# Minibinder variants against an actinomycete AraC-type protein

The target is an AraC-type DNA-binding protein from Actinomycetes.

Target sequence: MGSCTNATSGDPPEDVPGDRPLPGLWRAVLRPEQLVQDVVRVAYPPTGPLGRWVEQVWSLAWSRPVPPTSSALITHPTLHLTVEAGPPGEVRHGHTLPAALVHGVPVQHRFAPSLPASGWVVGLHLVPGAAADLLGRPADTLTDQVLRWDEIWPGWDLDAVWRADGPAGRAEALETEATRVVGDRVPSPDGQRARSVERLARTERTLRSVEDLAARVALSPRQLQRLCRTHLGVTPRWLLRRARVLDAHELLSSTGASVAEVAAELGWFDQAHLTRDYTAVTGVPPARLRQQRAAT

Starting minibinder: MKLPVPSYDFSLTGEERYELIVERYGEEIESMSDEELEEFIETYRAKAVNALYGGHPDGEYRFILYQLAKEVLKSRQ

The two are predicted to dock like this:
């Protein structure tokens, strides 16, 4: 069962999409890396055995302040691990920078970091269901917390990351060390099942209740609750609520449908119930999203 | 109708993500005035970094929007 999730494509098409004419007037947009950048980003899925555990290696750097924002943020129920730097003495997530940190799933806490001056972060976005297998502890013990990497998962040598120059070098250094640390380990059957539960909850519109989801994966509702807490750090009800809110977010963002119409379309009892769930998941009410989209 | 699952599918190439953004939002961005683009760029710089820093899957799409708006504005100079 331990197939790598990022091994989906062999050869690229002979026609590179960036060489074809695009609709409208977007011909100049095919090479974003050619722009002068005050924010630099590197992100890719790892290849090889690391892909069993890590969905994305990513790196980010900024050369001037980044203010916090109050936009809708929809949580992906996985842990991420970061190595972070910024101005001397900055405290972020309760930790003095520079720091290496483990971020549990943010269910109740909203973080809108203010990023003064310049800085950088490099990180690993774990596969859903991977955390308990890798850390040897239930994922829900980390939910809503940001903790020191060396206290939660010792045995890493991050010196090459600290010494690397630039976002790409940091990502490569972190990927190399992560590959060494995870070795030939494979996900447990329960970790794999939890990953499937997260995907089904997110993608299968017919799964509307905890009972529906549990039946699909051949578990009782109680067994499903335990699986999700241990391996995802969230509840099955939270996953289903998030999935519904994802649908609502897309409809509100891409159509002219009213909040009431979206509630009816997607099966909320009424607009008020949608508003409560949407706000709980995203941190902002859906009426605010509509105001922001309308450009005031 | 299917959710925009690509925002949570880390196996997509950067070109696949870019093409989805251009298809969905390209005309809207191109229609903006220079002043609107300047505001959009600063707004989406913050939105992209906030989402990317927090590990939120839509961060990549916000970043592409930010870059796309910068390229459009530069092309008018």
């Amino acid at each position: 069962m331990g197939s790598c999730t990022n091994a989906t494509s062999g050869d690229p098409p002979e026609d590179v999409p960036g060489d074809r004419p695009l609709p409208g007037l977007w011909r100049a947009v095919l090479r974003p890396e050619q722009l002068v950048q005050d924010v630099v980003r590197v992100a890719y899925p790892p290849t090889g055995p690391l892909g069993r555990w890590v969905e994305q290696v990513w790196s980010l750097a900024w050369s001037r302040p980044v203010p916090p924002t109050s936009s809708a943020l929809i949580t992906h129920p996985t842990l991420h691990l970061t190595v972070e730097a910024g101005p001397p003495g900055e405290v972020r997530h309760g930790h003095t920078l520079p720091a290496a940190l483990v971020h549990g799933v943010p269910v109740q806490h909203r973080f809108a970091p203010s990023l003064p001056a310049s800085g950088w972060v490099v990180g690993l976005h774990l596969v859903p269901g991977a955390a308990a297998d890798l850390l040897g502890r239930p994922a829900d013990t980390l939910t809503d917390q940001v903790l020191r990497w060396d206290e939660i998962w010792p045995g890493w040598d991050l010196d090459a990351v600290w010494r690397a120059d630039g976002p790409a070098g940091r990502a490569e250094a972190l990927e190399t060390e992560a590959t060494r640390v995870v070795g030939d380990r494979v996900p447990s059957p329960d970790g794999q099942r939890a990953r499937s539960v997260e995907r089904l909850a997110r993608t299968e519109r017919t799964l509307r209740s905890v009972e529906d989801l549990a039946a699909r994966v051949a578990l009782s509702p109680r067994q499903l609750q335990r699986l999700c807490r241990t391996h995802l750090g969230v509840t099955p009800r939270w996953l289903l609520r998030r999935a519904r809110v994802l649908d609502a977010h897309e409809l509100l963002s891409s159509t002219g449908a009213s909040v009431a119409e979206v509630a009816a379309e997607l099966g909320w009892f009424d607009q008020a119930h949608l508003t409560r769930d949407y706000t709980a998941v995203t941190g902002v009410p859906p009426a605010r999203l509509r105001q922001q989209r309308a450009a005031t | 109708m299917k959710l925009p699952v690509p925002s949570y599918d880390f196996s997509l190439t950067g070109e696949e993500r870019y093409e989805l953004i251009v298809e969905r939002y390209g005309e809207e961005i191109e229609s903006m005035s220079d002043e609107e683009l300047e505001e959009f760029i600063e707004t989406y710089r913050a939105k992209a970094v906030n989402a990317l820093y927090g590990g939120h899957p839509d961060g990549e799409y916000r970043f592409i929007l930010y870059q796309l708006a910068k390229e459009v504005l530069k092309s008018r100079q």

All structures and binding outcomes here are computational predictions, and none has been measured.

## 1. Y18H + G26I

Predicted binding holds with Y18H + G26I. In the binder's first helix, Tyr18 only grazes target Val29 and Leu30, and His18, Gly26 and Ile26 make no lasting contact. The binder shifts, but these positions seem to contribute little. The starting sequence remains the working design.

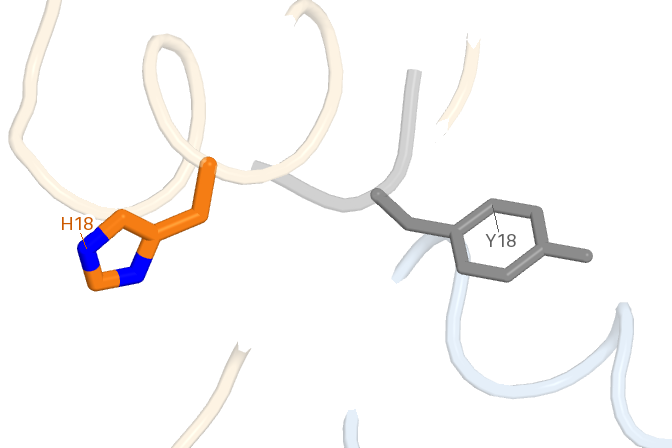
Y18H, with the old binder laid onto the new pose and no target residue near enough to draw; close-ups show old side chains gray, new ones orange and target residues blue. Each close-up shows one of several predicted models, with close polar atoms joined by dashes; the text follows the consensus of the predictions, so the two can differ.

## 2. Y53A + E71R

Relative to the working design, Y53A + E71R makes the predicted interaction far weaker. Tyr53, in the binder's second helix, hydrogen-bonds to target Glu84 and Arg92 and rests against Pro113 and Val121. Glu71, in the third helix, lies against target Val29 and Leu35. Alanine removes the ring and its hydroxyl, while arginine reverses a charge. The variant cannot be placed reliably and is dropped, with either substitution possibly responsible.

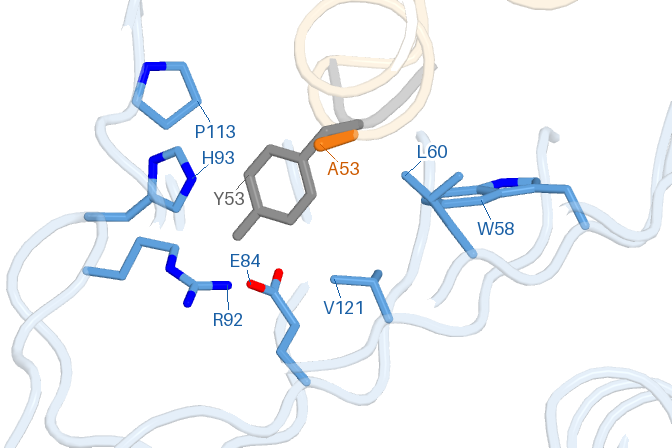
Y53A laid onto the earlier pose, near target Glu84, Arg92, Pro113 and Val121.

## 3. E19R + Y53K

The E19R + Y53K variant is predicted to bind far more weakly than the working design. No dependable binding mode emerges. Binder Glu19, in the first helix, has no regular target partner, so suspicion falls on Lys53, which would bring a positive charge toward target Arg92 and a partly hydrophobic surface. Neither is kept.

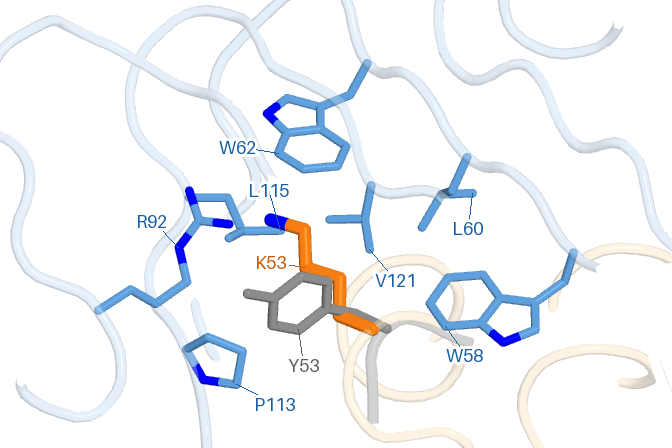
Y53K laid onto the earlier pose, near target Trp58, Trp62 and Arg92.

## 4. K2E + Y53Q

Carrying K2E + Y53Q, the binder is expected to be much weaker. Again its placement is uncertain, and it is discarded. Lys2, in the binder's N-terminal loop, has no stable contact to lose. Glutamine can hydrogen-bond but lacks tyrosine's broad ring. The starting design appears to depend on hydrophobic bulk at position 53.

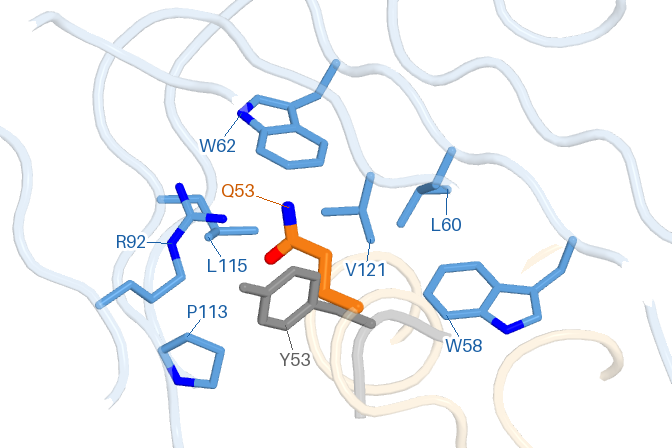
Y53Q laid onto the earlier pose, near target Trp62, Arg92 and Pro113.

## 5. Y53I + G54F

Modelled binding holds with Y53I + G54F. Binder Ile53 gives up the tyrosine's hydrogen bonds but nestles against target Trp62 and Pro113. Where Gly54 only brushed target His80, Phe54 bonds to it through its backbone and meets His93, Ala112 and Pro113. The added nonpolar contact may compensate for the tyrosine in this shifted arrangement. The working design is unchanged.

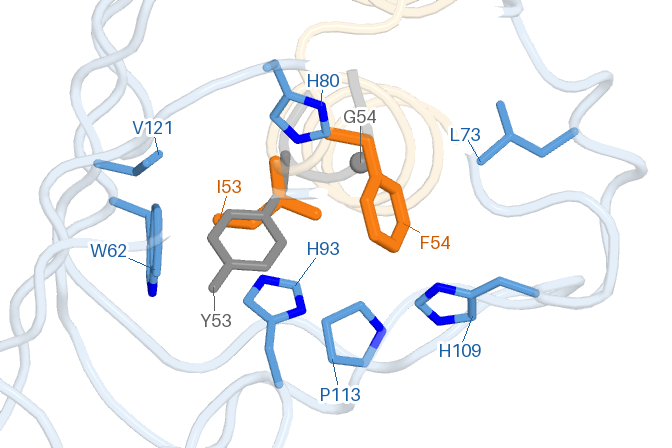
Y53I + G54F, with target Trp62, His80, His93 and Pro113.

## 6. K2E + N50H

K2E + N50H makes the predicted interaction stronger. In the binder's second helix, Asn50 touches only target Thr69. His50 also reaches Val66, Ala112, Pro113 and Leu115, and hydrogen-bonds to the backbones of Pro67 and Pro113. A ring with polar nitrogens suits these loops, which offer both nonpolar surface and backbone carbonyls.

The binder also repositions and engages its N-terminal loop. Glu2 touches target Ser71, bonds to the Ala72 backbone and pairs backbone to backbone with Arg288 and Arg290, while binder Pro4 and Val5 reach target Ser253 and His249. Either substitution could drive the gain, and both enter the working design.

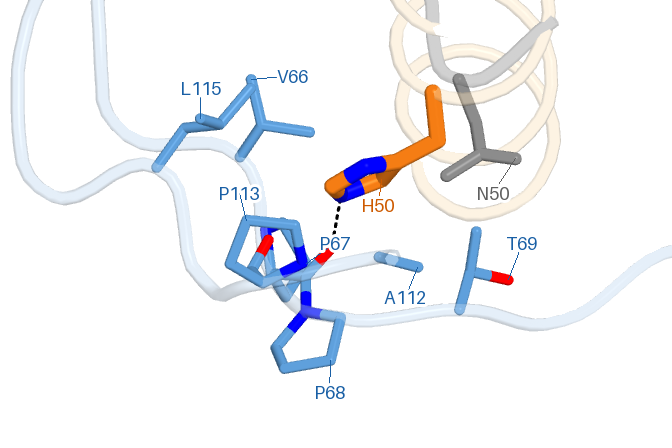
N50H, with target Val66, Pro67, Thr69, Pro113 and Leu115.

## 7. R45S + H56G

Against the updated working design, the R45S + H56G variant is computed to bind far more weakly. Arg45, in the binder's second helix, forms a salt bridge with target Asp38 and hydrogen-bonds to the backbones of Arg64 and Pro65. Serine is short and uncharged, and merely skims target Val39. In the loop after that helix, Gly56 loses the histidine's contact with target Leu73. The binder moves, and its Glu42 loses a salt bridge to target Arg64. The pair is dropped.

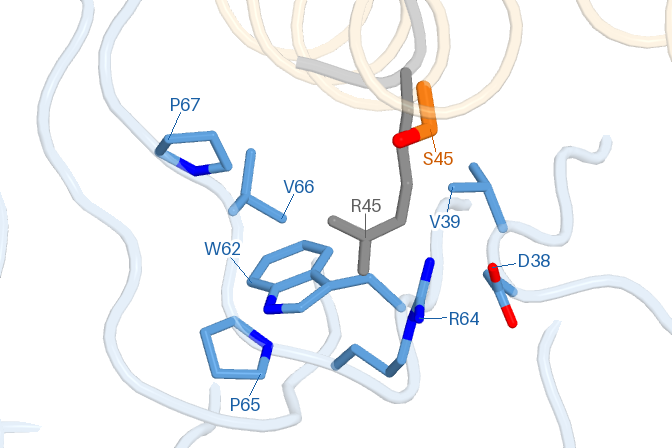
R45S, with target Asp38, Val39, Arg64 and Pro65.

## 8. R45S + Y53A

With R45S + Y53A, the binder is expected to be far weaker. No reliable complex is found. The variant removes both the Arg45 network and the Tyr53 hydrogen bonds, which now go to target Glu84 and His93. Two large losses share R45S, suggesting that the arginine matters, though it is never changed alone. The working design stands.

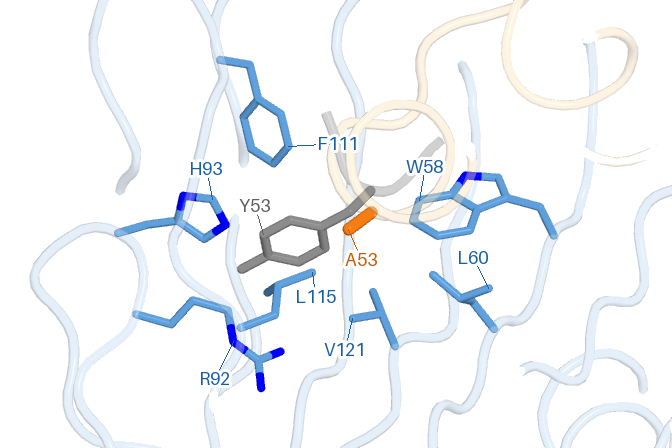
Y53A, with target Trp58, Arg92, His93 and Phe111.

## 9. Y53A + E71Q

Predicted binding improves with Y53A + E71Q. Binder Ala53 gives up the tyrosine's hydrogen bonds and sits lightly against target Leu60, Trp62, His93, Phe111 and Val121. Neutral Gln71 meets target Leu35, where Glu71 met Leu25. The binder resettles, and its Lys70 regains a bond to the target's Val36 backbone.

These contacts do not fully explain the gain. Perhaps Glu2 and His50, with Arg45 intact, now secure the binder well enough to make tyrosine dispensable, but the accompanying substitution also differs from those in the earlier Y53A variants. Both substitutions are carried forward.

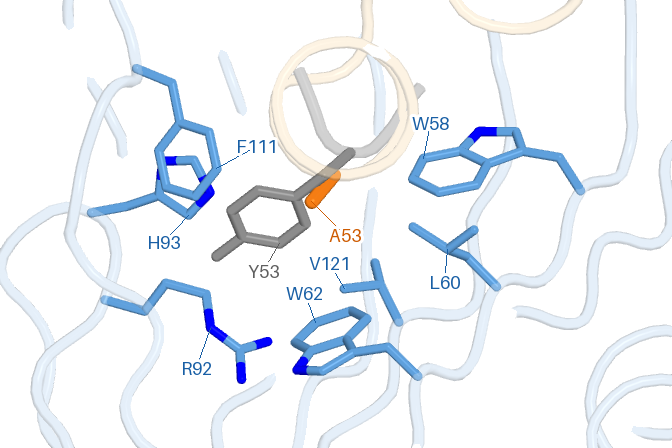
Y53A, with target Leu60, Trp62, His93 and Phe111.

## 10. R62Q + F63L

Relative to that working design, R62Q + F63L strengthens the modelled interaction. Both sit in the binder's third helix. Gln62 keeps the hydrogen bond to target Ser71 but loses the one to the Ala72 backbone. Leu63 covers target Val39 and Arg41, as phenylalanine does. Elsewhere, binder Glu2 gains a salt bridge with target Arg288, and binder Tyr8 bonds to target Arg41 and lies against Gln56. Smaller side chains and less positive charge may let the N-terminal loop settle on this arginine-rich surface. Both join the working design.

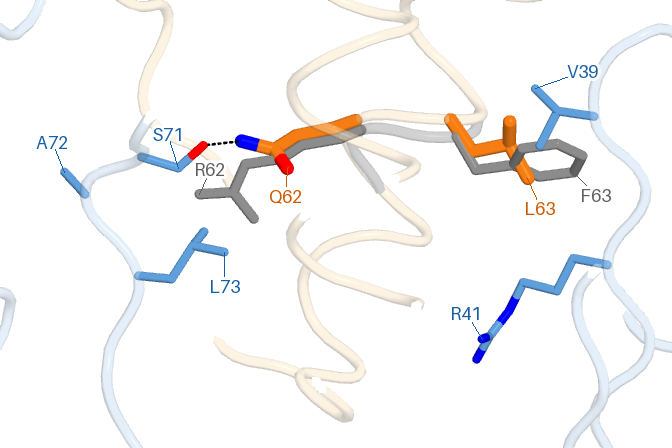
R62Q + F63L, with target Val39, Arg41, Ser71 and Ala72.

## 11. Y18D + V49T

The Y18D + V49T variant and the working design are predicted to bind about equally. Binder Asp18 picks up target Trp26. In the second helix, Thr49 is valine-shaped but more polar, and keeps target Trp62 and Val66 while losing Val39. Salt bridges from binder Glu2 and Arg45 also disappear, so neither bridge seems indispensable. The variant is not adopted.

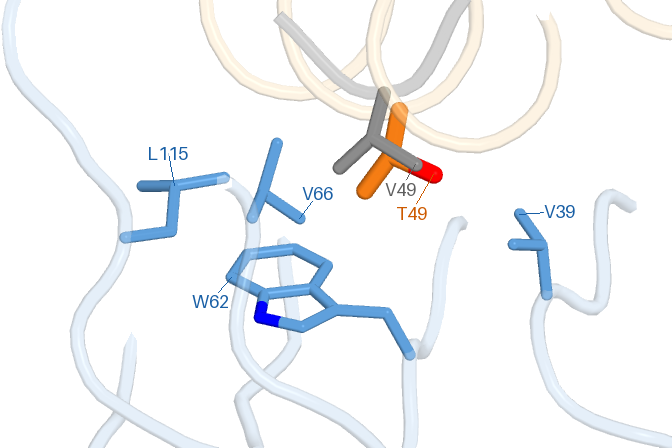
V49T, with target Val39, Trp62 and Val66.

## 12. K47E + H56G

Carrying K47E + H56G, the binder is expected to be weaker. Glu47, in the second helix, removes a positive charge near target Arg288 and trades a bond to the Ser70 backbone for one to Ser71, which looks reasonable. However, Gly56 loses the histidine's bond to the target's Ile74 backbone and most of its contact with Leu73, and binder Glu2 lets go of target Ala72. Losing histidine is a plausible but unisolated cause. Neither is kept.

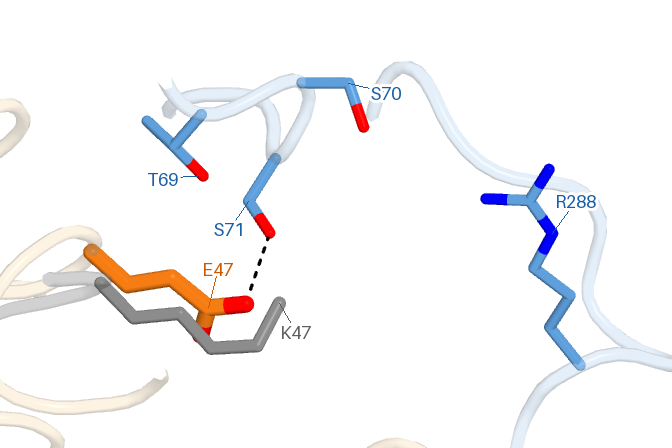
K47E, with target Ser70, Ser71 and Arg288.

## 13. Y8R + A46S

Computed binding worsens with Y8R + A46S. Tyr8, in the binder's N-terminal loop, hydrogen-bonds to target Arg41 and Gln56. Arg8 instead forms a salt bridge with target Asp247, close to the like-charged Arg205. In the second helix, Ser46 stays against target Thr69 and bonds to the Pro67 backbone. The binder shifts, and its Glu2 loses the backbone pairing with target Arg288 and Arg290, probably outweighing the new bonds. The variant is set aside.

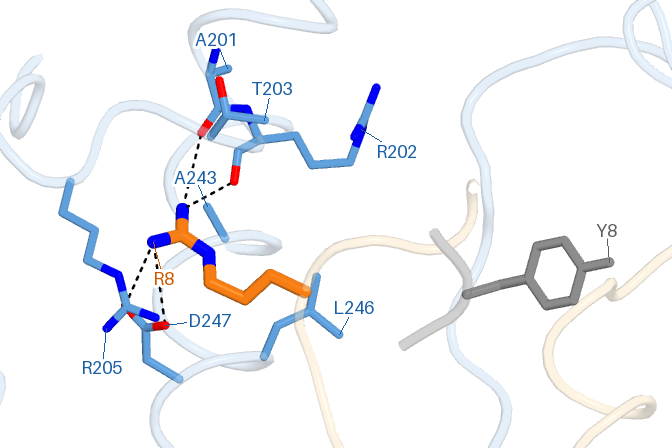
Y8R, with the old binder laid onto the new pose, near target Arg202, Arg205 and Asp247.

## 14. M1F + Y18F

M1F + Y18F makes the predicted interaction neither stronger nor weaker. At the binder's N-terminus, Phe1 keeps methionine's contact with target Arg288 but loses Arg290. Phe18 meets target Trp26 and Val29, where tyrosine has no regular partner. The added contact appears peripheral, and the working design stays.

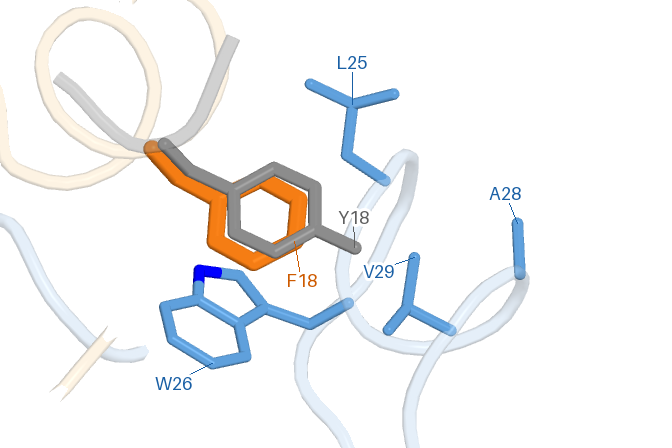
Y18F, with target Trp26 and Val29.

## 15. E15L + E19F

The E15L + E19F variant is modelled to bind about as well as the working design. Neither glutamate in the binder's first helix holds the target. Leu15 reaches target Pro13, and Phe19 reaches Pro17 and Trp26, while binder Asp58 loses target Leu73. Extra hydrophobic contact again brings no net benefit, and neither substitution is retained.

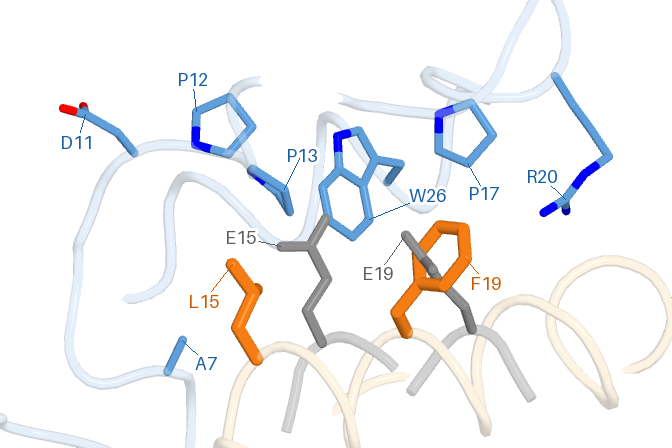
E15L + E19F, with target Pro13, Pro17 and Trp26.

## The resulting design

The best design comes from variant 10 and carries K2E + N50H + Y53A + R62Q + F63L + E71Q. It is predicted to bind far better than the start, with a confidently modelled interface.

Final sequence: MELPVPSYDFSLTGEERYELIVERYGEEIESMSDEELEEFIETYRAKAVHALAGGHPDGEYQLILYQLAKQVLKSRQ

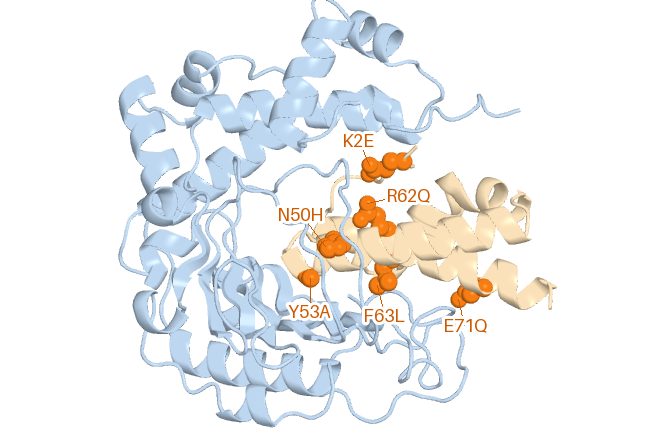
The final complex, with the target pale blue, the binder pale orange and side chains that differ from the start as orange spheres.

## What the target wants

Because substitutions come in pairs, individual preferences are inferences. In the binder's second helix, the predictions favor Arg45 reaching target Asp38 and the backbone beside Arg64, and His50 bridging the Pro67 and Pro113 loops. Position 49 accepts valine or threonine. Position 53 depends on context: the starting design seems to need hydrophobic bulk there, whereas alanine suits the version with Glu2, His50 and Gln71.

The predictions also favor an anchored N-terminal loop, with acidic Glu2 beside target Arg288 and Arg290, and Tyr8 bonding to Arg41 and Gln56. Farther along the binder, they favor His56 against target Leu73, neutral Gln62 at Ser71, and a compact hydrophobic Leu63 over Val39 and Arg41.

They argue against trimming Arg45 or His56, placing lysine or glutamine at position 53 of the starting design, and changes that dislodge the N-terminal loop. Added hydrophobic contact at binder positions 15, 18 and 19 brings no predicted gain.